Student: How can an antibody cover exposed methionine and tryptophan side chains while satisfying the charges around them? That is the problem at this site on an archaeal ArsR family transcriptional regulator.

The target is: MTSDDLLPMIWDALGADRLTTLEATDRLEDLFKYRCPDDLAKTLMKFRKAGLIKGEISMDRGGWVWWVDDECRSKGV

The starting Fv is: VH: QVQLVQSGAEVKKPGASVKVSCKASGYTFTDFSMHWVRQAPGQGLEWMGYIEPKNGATKYNEKFKGKATMTSDTSASTAYMELSSLRSDDTAVYYCARFNDEDVFALDYWGQGTTVTVSS VL: DIVMTQSPSTLSASVGDRVTITCKASQSVYAFLAWYQQKPGKAPKLLISDADSLQSGVPSRFSGSGSGTEFTLTISSLQPDDFATYFCQQNLLLPFTFGQGTKLEIK

Tutor: It has to match nonpolar surface without stranding those charges. The structures and binding effects here all come from computation, and only experiments could confirm them. Numbering runs sequentially along each chain, and antibody residues are marked VH or VL.

Student: The first candidate is VL F32R. In CDR-L1, this phenylalanine rests against target Ala41, Met45, Trp64 and Trp66. What happens?

Tutor: The mutation is predicted to destabilize the complex severely, and no reliable pose emerges. A charge is probably costly to bury among those nonpolar side chains.

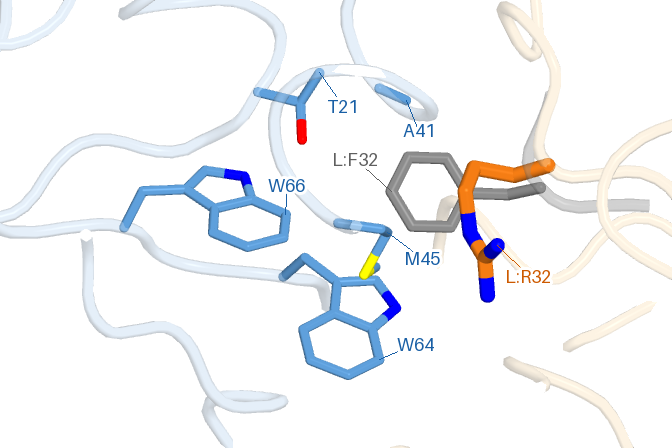
VL F32R, with the old side chain gray, the new one orange, and target residues including Met45, Trp64 and Trp66 blue. In every panel, a dashed line is a polar contact in that particular model; only those that persist from model to model count as bonds in the text.

Student: What about VL Y30M, in the same loop? The tyrosine touches target Thr21, Asp38 and Ala41.

Tutor: It is inferior to the start by the score. Its placement is uncertain, so I can only suggest that a flexible chain replaces a rigid ring poorly.

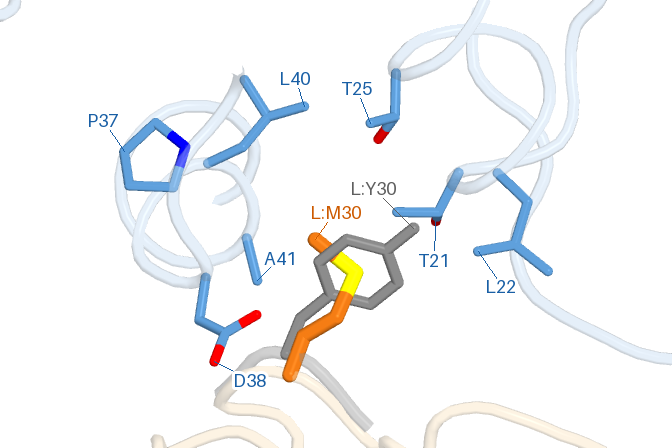
VL Y30M near target Thr21, Asp38 and Ala41.

Student: And VL F32L, putting leucine where the ring meets the target's alanine, methionine and tryptophans?

Tutor: The modelled interaction gets weaker. Leucine keeps target Ala41 and Met45 but misses Trp64 and Trp66, and VL Asp50 loses Met45, although VL Tyr30 gains target Leu40. Being nonpolar seems insufficient without the ring's reach.

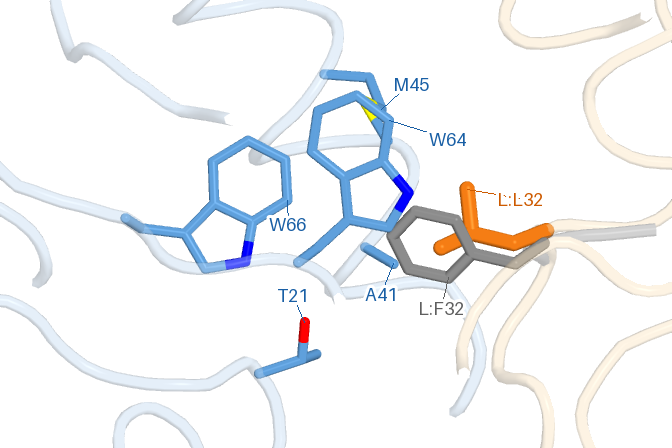
VL F32L beside target Ala41, Met45, Trp64 and Trp66.

Student: In CDR-L3, VL Leu94 lies against target Ile57 and Gly62, with a backbone-to-backbone hydrogen bond to that glycine. How does L94W fare?

Tutor: By the score it is far inferior, so the start remains the best design so far. There is no dependable pose, but the indole may be too bulky where the backbones approach so closely.

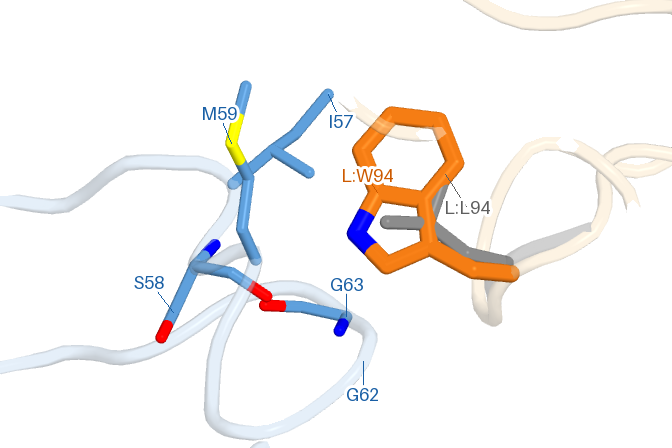
VL L94W laid onto the earlier design's pose, near target Ile57 and Gly62.

Student: VL Y30F removes the hydroxyl from the ring touching target Thr21, Asp38 and Ala41. What follows?

Tutor: It is predicted to stabilize the complex and is carried forward. The ring now sits on target Thr21 and Leu22, and VH Asp101 gains contact with target Trp64. Taken with the methionine result, this suggests the ring is useful and settles better on nonpolar surface without its hydroxyl.

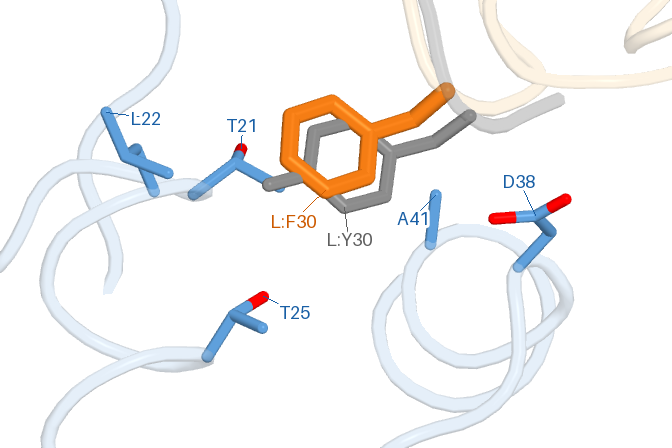
VL Y30F with target Thr21, Leu22, Asp38 and Ala41.

Student: On that background, what does VL F32V do at the contact with target Ala41, Met45 and the tryptophans?

Tutor: The modelled interaction becomes much weaker. Valine only grazes target Ala41, probably being too short to fill the space. Its neighbours gain target Asp39 and Leu40 but give up contacts with Leu22, Lys42 and Met45.

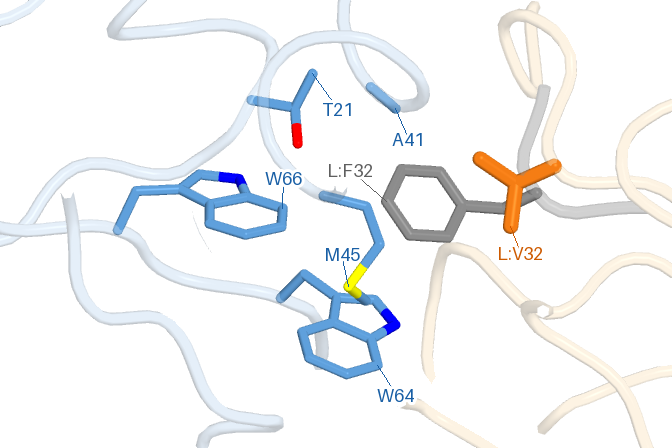
VL F32V with target Ala41, Met45, Trp64 and Trp66.

Student: VH T58A changes a CDR-H2 threonine that just brushes target Met59. What is the result?

Tutor: This candidate is superior by the score and becomes the best design so far. Alanine has the same marginal contact, so the interface offers no clear explanation.

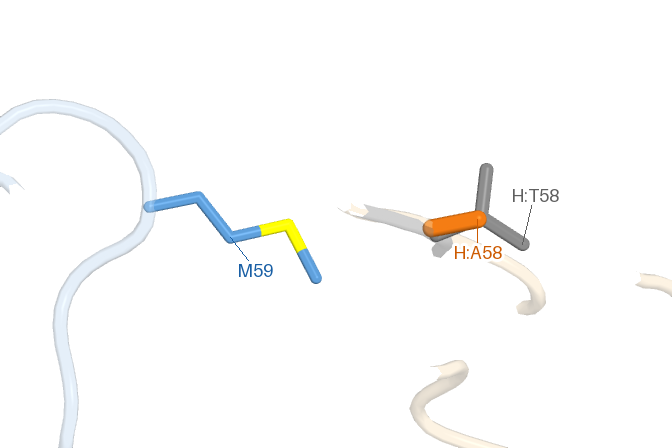
VH T58A near target Met59.

Student: VL Asn91, in CDR-L3, makes a backbone hydrogen bond to target Trp64. What about N91G?

Tutor: The score is essentially level, and asparagine stays. The bond survives, presumably because it needs no side chain here. Elsewhere, VH Lys59 gains a hydrogen bond to the backbone of target Met59, while VL Asp50 loses a salt bridge to target Lys42.

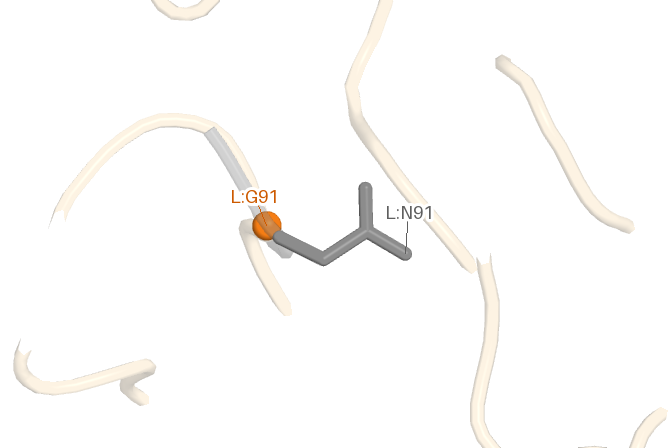
VL N91G, with no target residue close enough to draw.

Student: And VL S53T, at a CDR-L2 serine that hydrogen-bonds to target Lys42?

Tutor: The modelled interaction hardly changes, so serine is retained. Threonine only skims the lysine, suggesting that this hydrogen bond adds little.

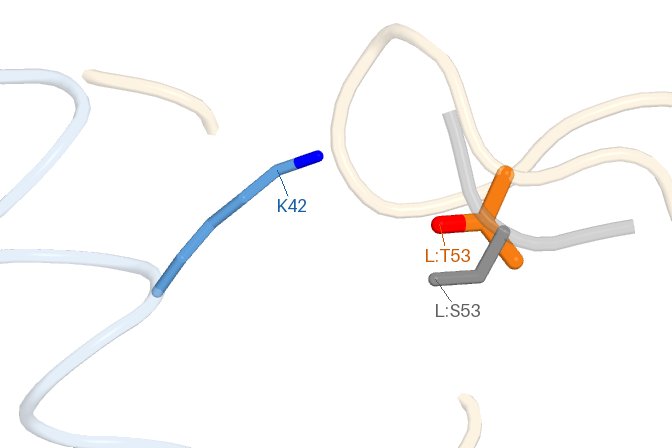
VL S53T beside target Lys42.

Student: What does VL F32L do now, with VL Y30F and VH T58A present? The ring still meets target Ala41, Met45, Trp64 and Trp66.

Tutor: A large destabilization is predicted. Leucine again reaches Ala41 and Met45 but neither tryptophan. VL Ala31 gains target Asp39, while VL Asp50 loses Met45 and its salt bridge to target Lys42. The ring may therefore support neighbouring contacts too.

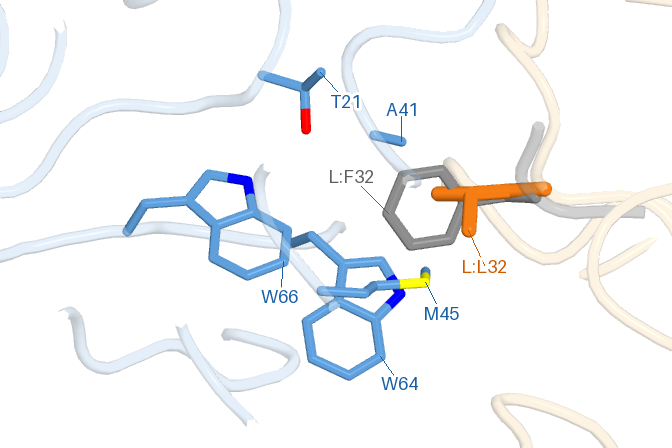
VL F32L among target Ala41, Met45, Trp64 and Trp66.

Student: How about VL L94R, replacing the leucine against target Ile57 and Gly62?

Tutor: It is far inferior by the score and cannot be placed with confidence. Arginine and tryptophan both exceed leucine in size, so crowding is a plausible shared cause, with charge a possible further burden.

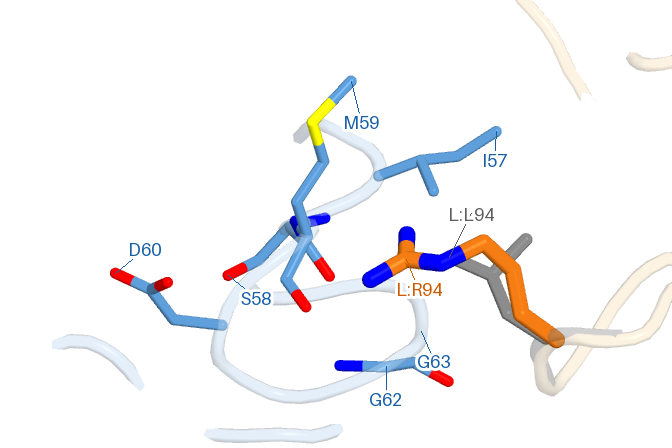
VL L94R laid onto the earlier design's pose, near target Ile57, Asp60 and Gly62.

Student: VL L92H alters a CDR-L3 leucine in glancing contact with target Thr21, Gly62, Gly63 and Trp64. How does it compare?

Tutor: The modelled interaction gets stronger, and the mutation is kept. Histidine touches the same residues just as lightly, but VL Phe32 now also reaches target Thr21. The benefit may be indirect, through the seating of that ring.

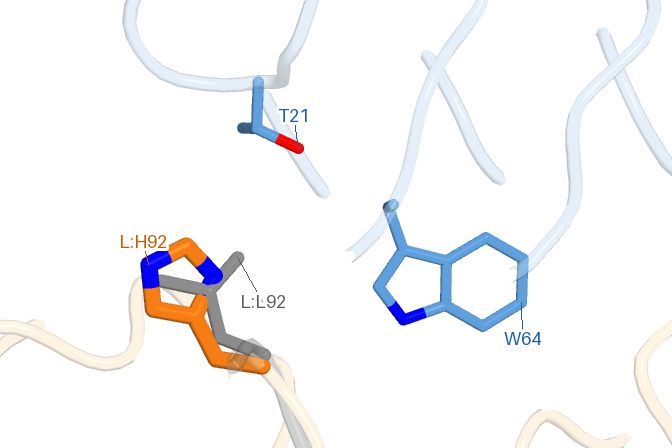
VL L92H with target Thr21 and Trp64.

Student: VH Val104, in CDR-H3, has no persistent contact with the target. What does V104P do?

Tutor: It is predicted to destabilize the complex, so valine stays. Proline makes no lasting contact either. VH Asp103 gains a salt bridge to target Lys49, but VH Phe105 loses target Arg48, and VL Asp50 its bridge to target Lys42. Proline's constrained backbone may reshape the loop.

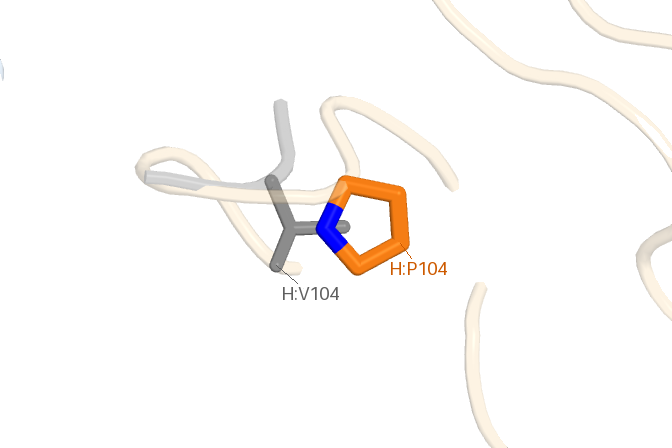
VH V104P, with no target residue near enough to show.

Student: And VH A58Y, where alanine lightly touches target Met59?

Tutor: The two are comparable by the score, and alanine remains. Tyrosine also only brushes the methionine, so the position seems tolerant of size.

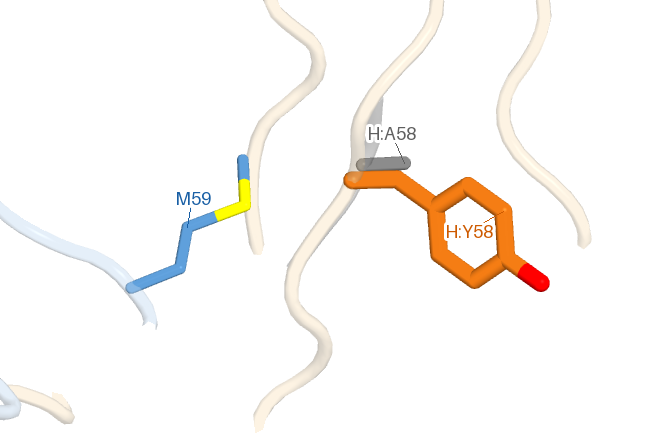
VH A58Y near target Met59.

Student: What comes of VL N91S, at the backbone hydrogen bond to target Trp64?

Tutor: Predicted stability is about the same, and the mutation is not adopted. Serine preserves the bond, as glycine does, which again points to the backbone as the working part.

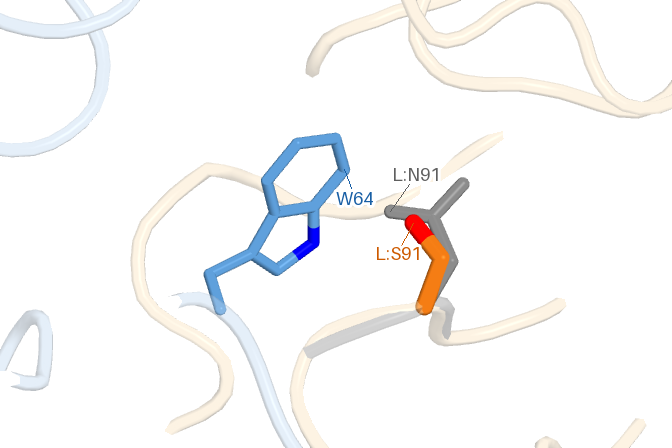
VL N91S beside target Trp64.

Student: VL Asp52, in CDR-L2, forms a salt bridge with target Lys42. What about D52T?

Tutor: It leaves the modelled interaction much as it is, so aspartate stays. Threonine hydrogen-bonds to the lysine instead, which may suffice with the charge of VL Asp50 nearby.

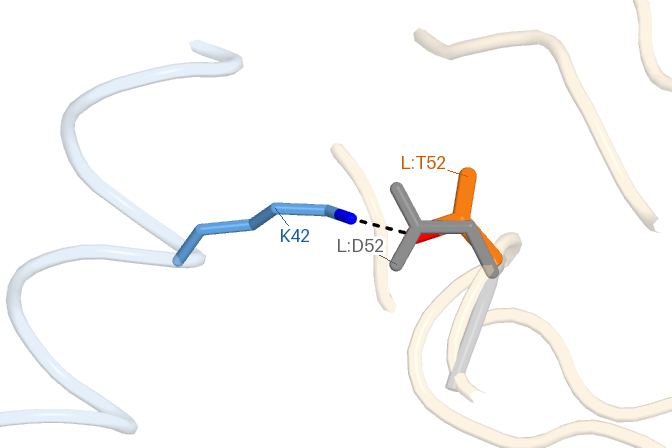
VL D52T beside target Lys42.

Student: Which design is best overall?

Tutor: The one carrying VL Y30F/L92H and VH T58A. It is far superior to the start by the score, and its interface is predicted with confidence.

Its sequence is: VH: QVQLVQSGAEVKKPGASVKVSCKASGYTFTDFSMHWVRQAPGQGLEWMGYIEPKNGAAKYNEKFKGKATMTSDTSASTAYMELSSLRSDDTAVYYCARFNDEDVFALDYWGQGTTVTVSS VL: DIVMTQSPSTLSASVGDRVTITCKASQSVFAFLAWYQQKPGKAPKLLISDADSLQSGVPSRFSGSGSGTEFTLTISSLQPDDFATYFCQQNHLLPFTFGQGTKLEIK

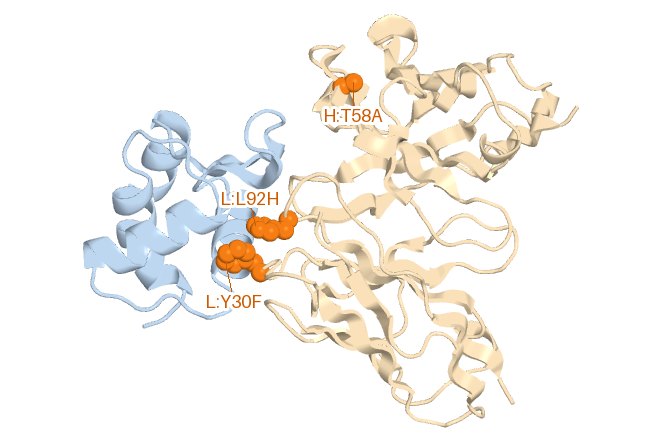
The whole final complex, with the target pale blue, the binder pale orange, and side chains that differ from the start as orange spheres.

Student: So what does this target want from a binder?

Tutor: The predictions favor a closely fitted nonpolar core: phenylalanine at VL 32 against target Met45, Trp64 and Trp66, phenylalanine at VL 30 by target Thr21 and Leu22, and leucine at VL 94 against target Ile57 and Gly62. VH Phe99, VH Phe105 and VL Phe96 extend that core, and VH Asp101 pairs with target Arg48, though no candidate tests these.

Around it, target Lys42 takes acidic or hydrogen-bonding partners from CDR-L2, with some latitude, and VL 91 appears to work through its backbone. Histidine is favored over leucine at VL 92, and alanine or tyrosine over threonine at VH 58, despite little direct contact. The changes to avoid are smaller aliphatic residues or arginine at VL 32, methionine at VL 30, tryptophan or arginine at VL 94, and proline at VH 104.